Mutating an antibody Fv against an ANR family transcriptional regulator

Target, a Pasteurellaceae regulator or one domain of it: MNKNINNFNRFKYYSEQAAKNERCGELQDAKEQWAIAELNAPGVKNREWCKYRAKFCERVLSKPF

Starting Fv: VH: EVQLQQSGPELVKPGASVKMSCKASGYTDINFVMNWVKQSHGKSLEWIGRIVSLNDQTFYNQKFKGKATLTVDKSSRTAHMELRSLTSADSALYFCVRRGNTGGQDGDYWGQGTTVTVSS VL: DILLTQSPAILSVSPGERVSFSCRASQSVFFNLHWYQQRTNGSPRLVIKYAEILLSGIPSRFSGSGSGTDFTLSINSVESEDIADYYCQQKNLDQNTFGGGTKLEIK

The predicted pose of the binder on its target:
């Protein structure tokens, strides 16, 4: 009966790691960790936020100069 | 096809410095993170550090602070590593490594390695 | 510092056998454990990320499992092309460390 607790722990961990990586310019790792956080997110708003952040990282990674 | 091309082998004397290069081909982006890894005598892998091309921020393994210096030339998309005060312990194969590009690649790319041989 | 210990140093198996590689972390790394293959004279290649996610282009006979401190890479039917050294890696913003490697040999 701890499946939701394990999912929340994964969500919290990877969303925090993704945010740190994003701030440090590690956008490929951040994108991947936002995707893991999305899969484990509690509720629609958190899931959409993770998805939005992953897409943002992807856009910056693909942007030519 | 994406490739990381590293500079050729170096034979150097103790106490000298060496600067090696790593250039990406097939990439168009200049926002990347380049990692460097030392492989001693075909086995031991050690992370040296990384440089973030966006802001030139560097992160070093504490073991390599003072030994290695990482830089990036954004205009040529070339990363460099300088090793100073060389000893025989620095003789190794040195790789540059970056994560896959944004075109759906999910792995990483390793250069072919630069061999450094320190001999008296 | 987080240390990764791989055991054994050498695995020697017959073609078609199942083999498992062990990696133990000195502290929990959650799922941030990755596996690399390095063939003789080649550069390392990522085969598993985040303990269990198989990279595209890697044969389905490879799998990964574990979390926290104990991790396993498995090949369920070894082929000659799998002869290589295998390394585990953990990384975060502060640390990036590799295990000492396990050599796979085919009898």
């Amino acid at each position: 009966m701890n499946k939701n607790i394990n999912n929340f722990n994964r969500f919290k961990y990877y969303s925090e790691q993704a945010a740190k990586n994003e701030r440090c310019g590690e956008l490929q790792d951040a994108k991947e960790q936002w995707a893991i956080a999305e899969l484990n997110a509690p509720g629609v708003k958190n899931r959409e936020w993770c998805k939005y952040r992953a897409k943002f990282c992807e856009r910056v990674l693909s942007k030519p100069f | 096809e994406v490739q990381l091309q590293q500079s050729g082998p170096e034979l150097v004397k103790p106490g000298a410095s060496v600067k090696m290069s790593c250039k990406a081909s097939g990439y168009t982006d200049i926002n990347f993170v380049m990692n460097w890894v030392k492989q001693s005598h075909g086995k031991s892998l050690e992370w040296i550090g990384r440089i973030v091309s966006l802001n030139d921020q560097t992160f070093y393994n504490q073991k390599f602070k003072g030994k290695a210096t990482l830089t990036v030339d954004k205009s040529s998309r070339t990363a460099h590593m300088e090793l100073r005060s060389l000893t025989s312990a620095d003789s190794a194969l040195y790789f540059c490594v970056r994560r896959g590009n944004t075109g759906g690649q999910d792995g990483d790319y390793w250069g072919q390695g630069t061999t450094v041989t320190v001999s008296s | 510092d987080i240390l990764l210990t791989q055991s054994p140093a050498i695995l020697s198996v017959s073609p078609g056998e199942r083999v498992s590689f062990s990696c133990r972390a000195s502290q929990s790394v959650f799922f941030n454990l990755h596996w690399y293959q390095q063939r003789t004279n080649g550069s390392p290649r990522l085969v598993i990320k985040y303990a269990e996610i198989l990279l595209s282009g890697i044969p389905s006979r490879f799998s990964g499992s574990g979390s926290g401190t104990d991790f396993t890479l498995s090949i369920n039917s070894v082929e000659s092309e799998d002869i290589a050294d295998y390394y585990c890696q953990q990384k975060n913003l502060d640390q990036n460390t590799f295990g000492g490697g396990t050599k796979l040999e085919i009898k």

The site was mostly helical. It comprised a largely aromatic patch (Arg10, Tyr13, Tyr14), an acid-rich middle (Glu26, Gln28, Asp29, Glu32) and the C-terminal stretch from Glu58 to Phe65. Target residues carry no prefix here, while H: and L: mark the binder's heavy and light chains, each numbered sequentially. Every structure and every conclusion about binding came from computation, not measurement.

Each design was made from the best one so far, called the reference, which at first was the starting Fv.

Design 1 combined H:R50K, H:R99I and L:Y50K. Predicted binding dropped sharply, and the complex could not be modelled reliably. In the reference, H:Arg50 formed a salt bridge with Glu26, H:Arg99 bridged to Asp29 and Glu32, and L:Tyr50 lay against Tyr14, Gln33 and Ile36. Isoleucine cannot form salt bridges and lysine lacks a flat ring, so several losses may have added up.

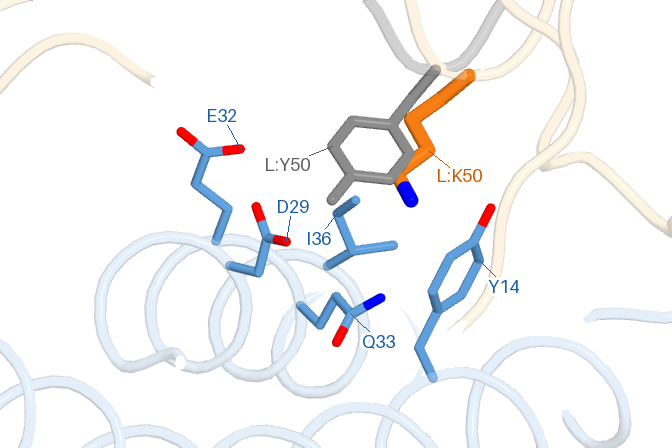
L:Y50K near Tyr14, Glu32, Gln33 and Ile36, with the old side chain gray, the new one orange and target residues blue. Dashes in these pictures mark polar contacts in a single prediction; a bond that most other predictions lack is treated as absent in the text.

In design 2, with H:N31R and L:Y50K, predicted recognition of the target was far poorer. Again no dependable binding geometry emerged. H:Asn31 had only grazed Val60 and Leu61, which made the loss of the well-packed L:Tyr50 ring the likelier cause, although the arginine could also have interfered.

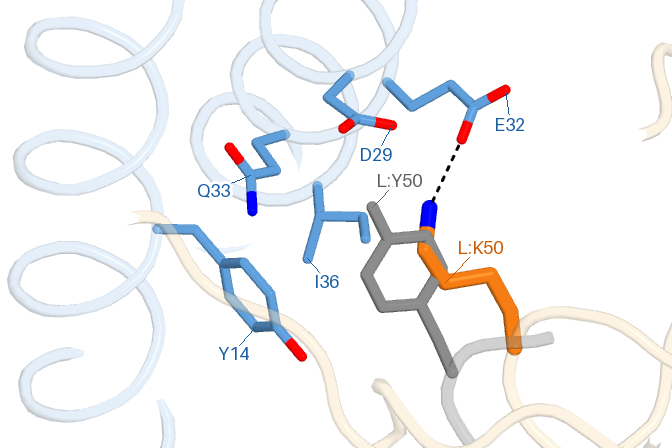
L:Y50K beside Tyr14, Asp29, Glu32, Gln33 and Ile36.

Per the model, H:D29E, H:R99N and H:T102Y in design 3 probably left recognition intact. H:Asn99 still touched Gln28 but gave up both salt bridges. H:Tyr102 met Ser62 where threonine had met Glu58, and H:Glu29 brushed Leu61 and Lys63. New contacts elsewhere, including a hydrogen bond from L:Tyr50 to Glu32, may have offset the lost charge pairs. The reference was retained.

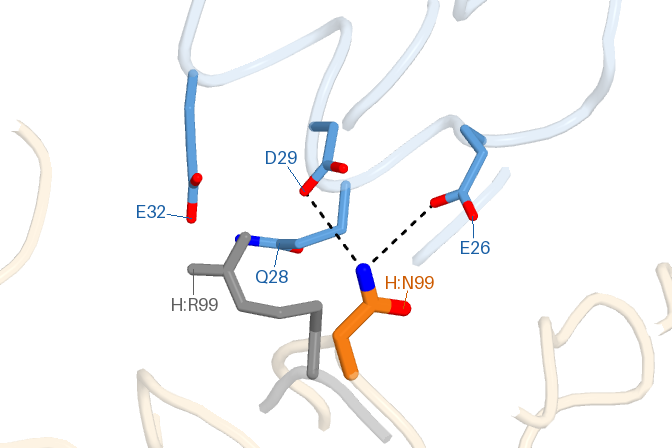
H:R99N with Glu26, Gln28, Asp29 and Glu32.

Design 4 set L:F30G and L:F31Y against the reference, and the predicted advantage went to the variant. L:Phe30 had covered Asn9, Arg10, Tyr13 and Tyr14, whereas glycine hardly reached Tyr13. However, L:Tyr31 added Tyr13 to the Arg10 and Tyr14 contacts of the former phenylalanine. Backbone hydrogen bonds to Tyr13 appeared at L:Val29 and L:Asn32, and L:Tyr50 bonded to Glu32. Removing one bulky ring plausibly let the loop settle against the helix. Both mutations were carried forward in the new reference.

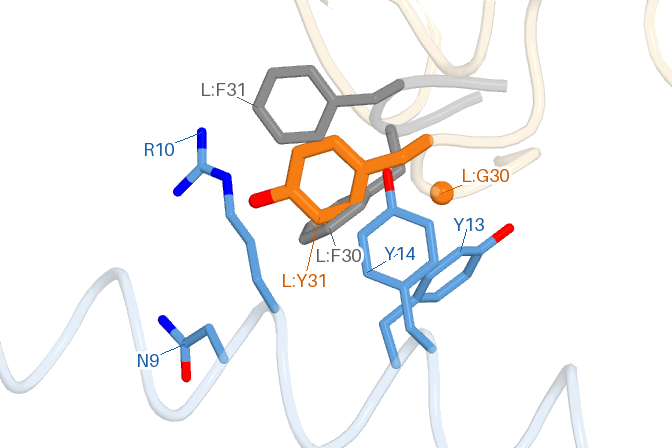
L:F30G and L:F31Y facing Asn9, Arg10, Tyr13 and Tyr14.

In design 5, L:V29I, L:G30F and L:Y31M had a neutral influence on predicted binding. The restored L:Phe30 covered Tyr13 and Tyr14, while L:Met31 kept Arg10 and Tyr14 and made a backbone hydrogen bond to the latter. The backbone bonds from L:29 and L:32 to Tyr13 disappeared, but the L:Asn32 side chain bonded to both tyrosines. The loop apparently had two comparable ways of covering this patch, and the reference stood.

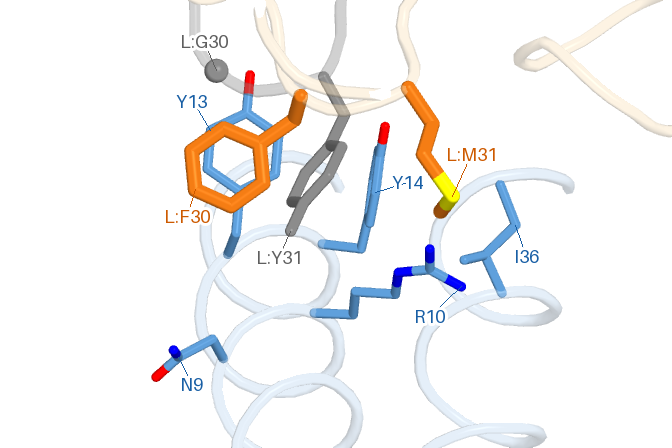
L:G30F and L:Y31M near Arg10, Tyr13 and Tyr14.

With H:R50L, H:G100R and L:Y31R in design 6, predicted binding worsened greatly. The model found no convincing placement for the Fv. Leucine could not keep the salt bridge to Glu26, a large side chain replaced a glycine next to Gln28, and a positive charge replaced the ring beside Arg10. Any of these could have contributed.

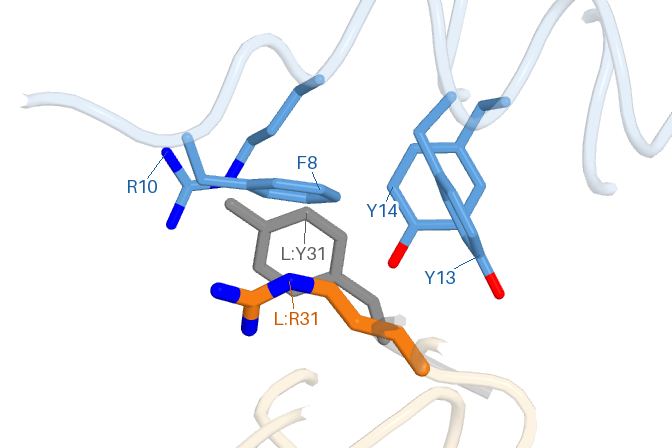
L:Y31R among Phe8, Arg10, Tyr13 and Tyr14.

Given H:R50K and L:Y50S, the modelled binding of design 7 fell steeply. Lysine preserved the salt bridge to Glu26. Serine, by contrast, made only a glancing contact with Tyr14, where L:Tyr50 had fitted against Tyr14, Glu32, Gln33 and Ile36 and hydrogen bonded to Glu32 and Gln33. The contacts thus pointed to the missing tyrosine as the main cost.

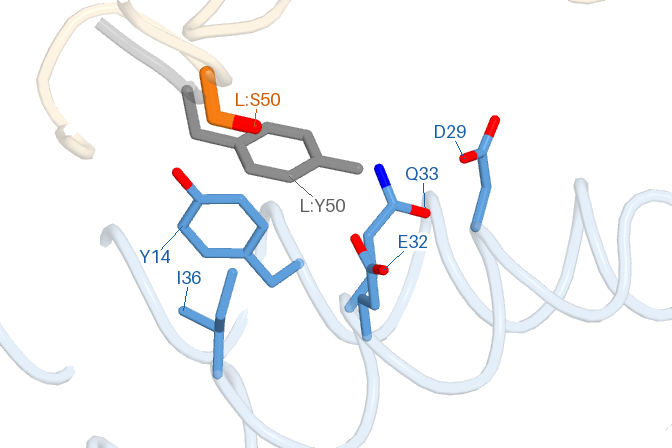
L:Y50S opposite Tyr14, Glu32, Gln33 and Ile36.

In design 8, carrying H:R50M and L:Y50F, computed recognition was poorer. Phenylalanine kept the ring contacts but, lacking a hydroxyl, lost the hydrogen bonds to Glu32 and Gln33. H:Met50 touched Glu26 without pairing with its charge. The decline was smaller than in design 7, suggesting that the ring itself was valuable, but the two polar losses could not be separated.

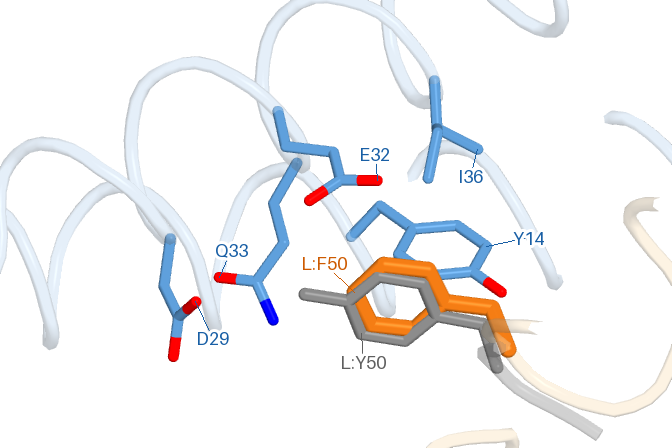
L:Y50F with Tyr14, Glu32, Gln33 and Ile36.

According to the model, H:M34A, H:R99Y and L:Y31M in design 9 probably impaired recognition severely. Position H:34 had no lasting target contact before or after, and L:Met31 exchanged Arg10 for Phe8. H:Tyr99 only skimmed Gln28 and Asp29, forming no salt bridges. Glu32 also lost its bond to L:Tyr50 and now lay close to H:Asp106. This likely repulsion may explain why losing the arginine seemed costlier here than in design 3.

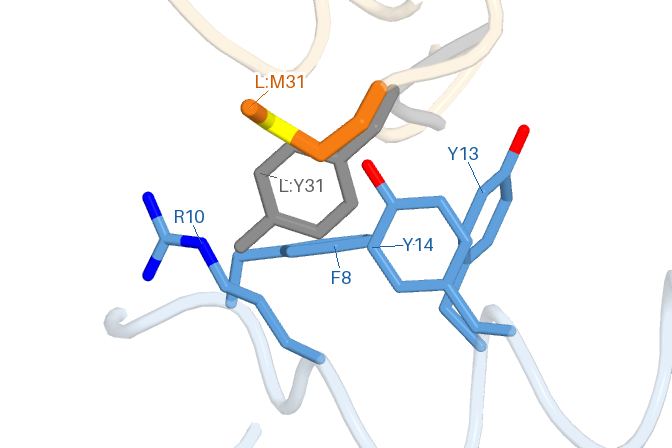
L:Y31M beside Phe8, Arg10, Tyr13 and Tyr14.

For design 10, with H:T102R and L:I53Q, the predicted advantage lay with the reference. H:Thr102 had lightly touched Lys31, Glu58 and Leu61, but arginine found no steady partner. L:Gln53 loosened the nonpolar contact that isoleucine had made with Ile36. The whole Fv shifted, losing contacts with Cys24, Leu61 and Pro64, so the cost may have been spread across the interface.

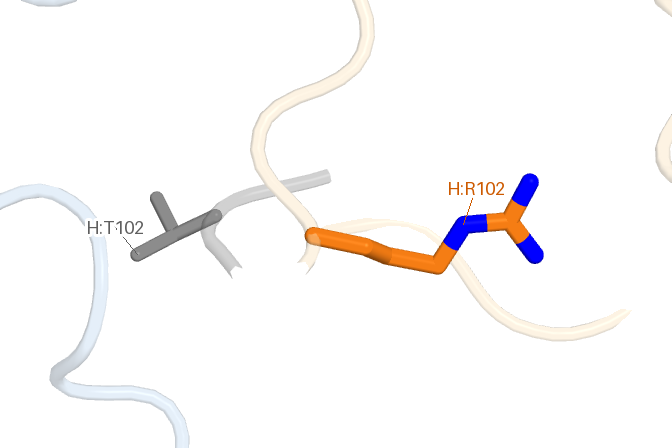
H:T102R, with the old binder laid onto the new pose and no target residue close enough to draw.

In design 11, L:Y31M and L:E52D disfavored predicted binding. Methionine kept Arg10 and Tyr14 but lost Tyr13, as did the backbone of L:Asn32. L:Glu52 had formed a salt bridge with Arg10, and aspartate, one methylene shorter, apparently could not reach. Unlike design 5, this variant had no phenylalanine at L:30 to cover Tyr13.

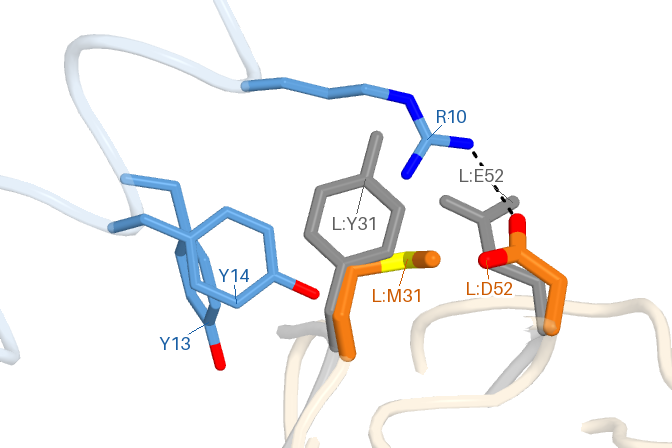
L:Y31M and L:E52D near Arg10, Tyr13 and Tyr14.

With H:I30T and H:N31H in design 12, predicted binding improved. H:Ile30 had touched only Pro64. Threonine lay along Lys63, Pro64 and Phe65, made a backbone-to-backbone hydrogen bond with Leu61, and bonded to the Lys63 backbone. H:His31 kept the bonds to Leu61 and Lys63 that asparagine made in the reference, lost one to Val60, and extended its packing to Lys63 and Phe65. Framework H:Lys74 also reached Phe65. Modest polar side chains seemed to suit the exposed backbone at this helix end. This design became the reference.

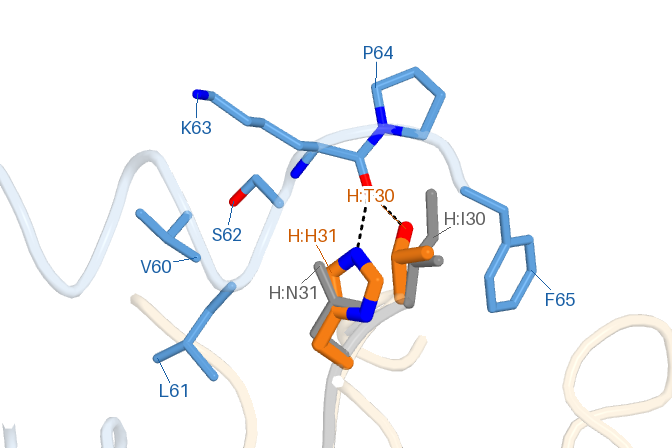
H:I30T and H:N31H along the target from Val60 to Phe65.

Given H:D29T, H:L54Y and L:E52N, the computed binding of design 13 dropped a long way. H:Thr29 traded a hydrogen bond to Gln28 for one to the Leu61 backbone, while H:His31 lost its bonds to Leu61 and Lys63. H:Tyr54 gave up leucine's contact with Val60 and scarcely met Leu27. L:Asn52 lost the Arg10 salt bridge, as aspartate had. Both ends of the interface therefore appeared to suffer.

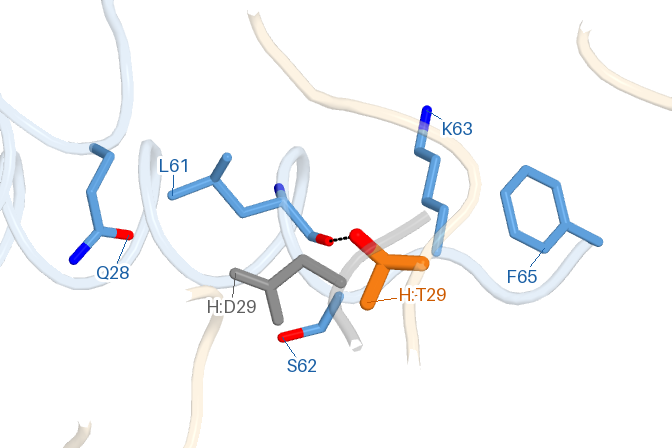
H:D29T with Gln28, Leu61, Ser62, Lys63 and Phe65.

In design 14, the H:H31W and L:V29L variant, predicted recognition was weaker. L:Leu29 preserved the backbone bond to Tyr13. Tryptophan, however, kept only Phe65 among the partners of H:His31 and made neither hydrogen bond, and the salt bridge from L:Lys91 to Asp29 also disappeared. Together with design 2, this suggested that H:31 had little room for a large side chain.

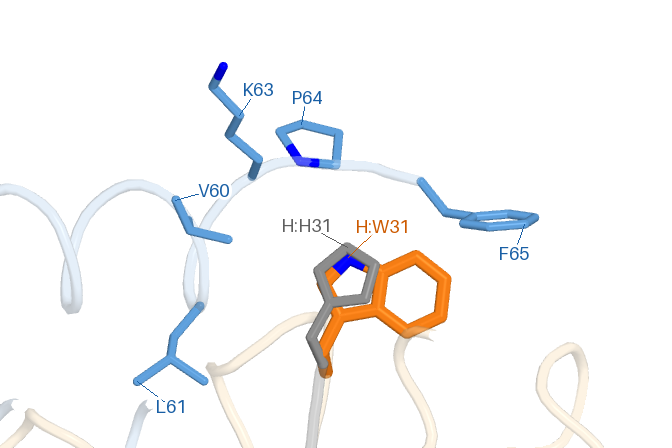
H:H31W near Val60, Leu61, Lys63, Pro64 and Phe65.

The model indicated that H:R99M and L:Y31N in design 15 probably weakened recognition greatly, and it gave no trustworthy arrangement of the complex. Methionine could not pair with Asp29 or Glu32, and asparagine offered much less surface to Arg10, Tyr13 and Tyr14. Each position had tolerated a substitution in some other design, so weakening both at once may have been decisive.

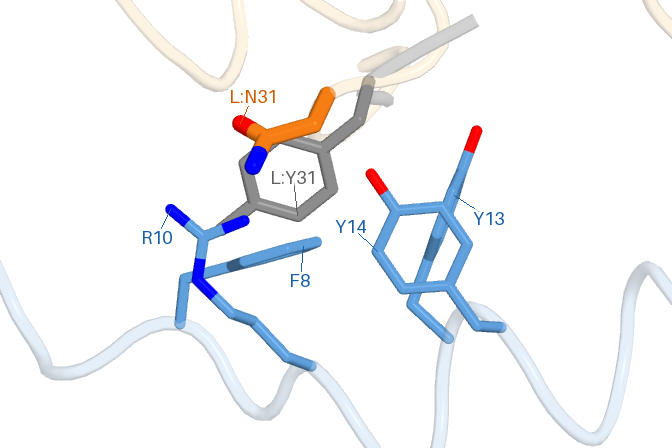
L:Y31N facing Phe8, Arg10, Tyr13 and Tyr14.

Design 16 pitted H:R50N and L:L93E against the reference, and the prediction was a tie. H:Asn50 replaced the salt bridge to Glu26 with a hydrogen bond. L:Glu93 lost leucine's contacts with Lys20, Asn21 and Cys24, but new hydrogen bonds from L:Asn32 to Gln17 and from L:Asn92 to Tyr13 may have compensated. A charge at H:50 was evidently dispensable in this setting. The reference was unchanged.

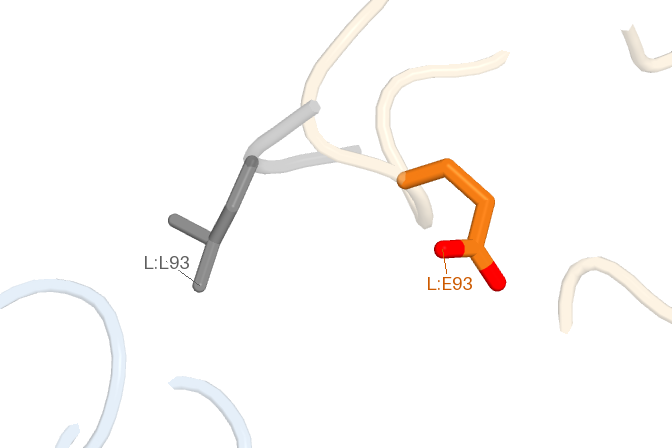
L:L93E, with the old binder superimposed on the new pose and no target residue near enough to show.

In design 17, H:D29E, H:V52I and H:R99K favored predicted binding. The longer H:Glu29 exchanged the hydrogen bond to Gln28 for a salt bridge with Lys31. H:Ile52 rested on Glu26, where valine had merely brushed Gly25. H:Lys99 kept both of arginine's salt bridges and also fitted closely against Asp29 and Glu32. H:Leu54 reached Leu27, although L:Lys91 lost its bridge to Asp29. These conservative changes probably refined the fit, but none could be credited alone, and all three were kept.

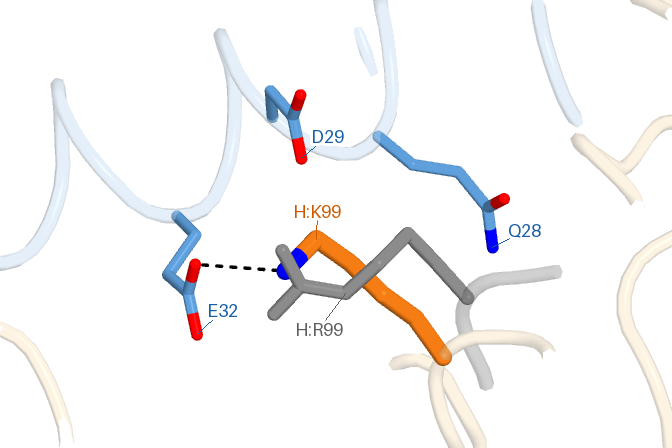
H:R99K with Gln28, Asp29 and Glu32.

Design 17 was the best overall, with a confidently modelled interface and far better predicted binding than the starting Fv. It carried H:D29E, H:I30T, H:N31H, H:V52I, H:R99K, L:F30G and L:F31Y.

Final Fv: VH: EVQLQQSGPELVKPGASVKMSCKASGYTETHFVMNWVKQSHGKSLEWIGRIISLNDQTFYNQKFKGKATLTVDKSSRTAHMELRSLTSADSALYFCVRKGNTGGQDGDYWGQGTTVTVSS VL: DILLTQSPAILSVSPGERVSFSCRASQSVGYNLHWYQQRTNGSPRLVIKYAEILLSGIPSRFSGSGSGTDFTLSINSVESEDIADYYCQQKNLDQNTFGGGTKLEIK

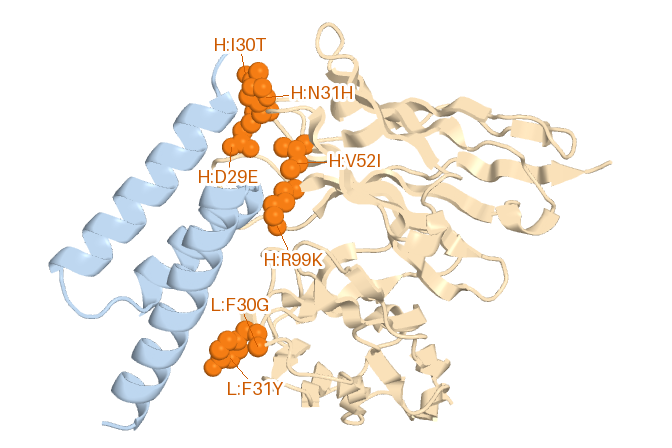
The final complex, with the target pale blue, the binder pale orange and side chains that differ from the start as orange spheres.

Because mutations always came in groups, the preferences of this target remained inferences. At the aromatic patch, the predictions favored tyrosine at L:31 beside glycine at L:30, and a glutamate at L:52 long enough to reach Arg10. They favored tyrosine at L:50, with its ring against Tyr14 and Ile36 and its hydroxyl available to Glu32 and Gln33. Every design that replaced L:Tyr50 or L:Glu52 was predicted to bind less well.

In the acidic middle, the predictions favored lysine or arginine at H:99, with L:Lys49 also pairing with Glu32, and a hydrogen bond donor such as arginine or asparagine at H:50 for Glu26. Toward the C terminus, they favored threonine and histidine at H:30 and H:31 to engage the backbone, and glutamate at H:29 for Lys31. Aliphatic side chains at H:52, H:54 and L:53 supplied the surrounding packing. The predictions argued against hydrophobic residues at H:50 or H:99, very large ones at H:31, arginine or asparagine at L:31, and an uncompensated acid near Glu32.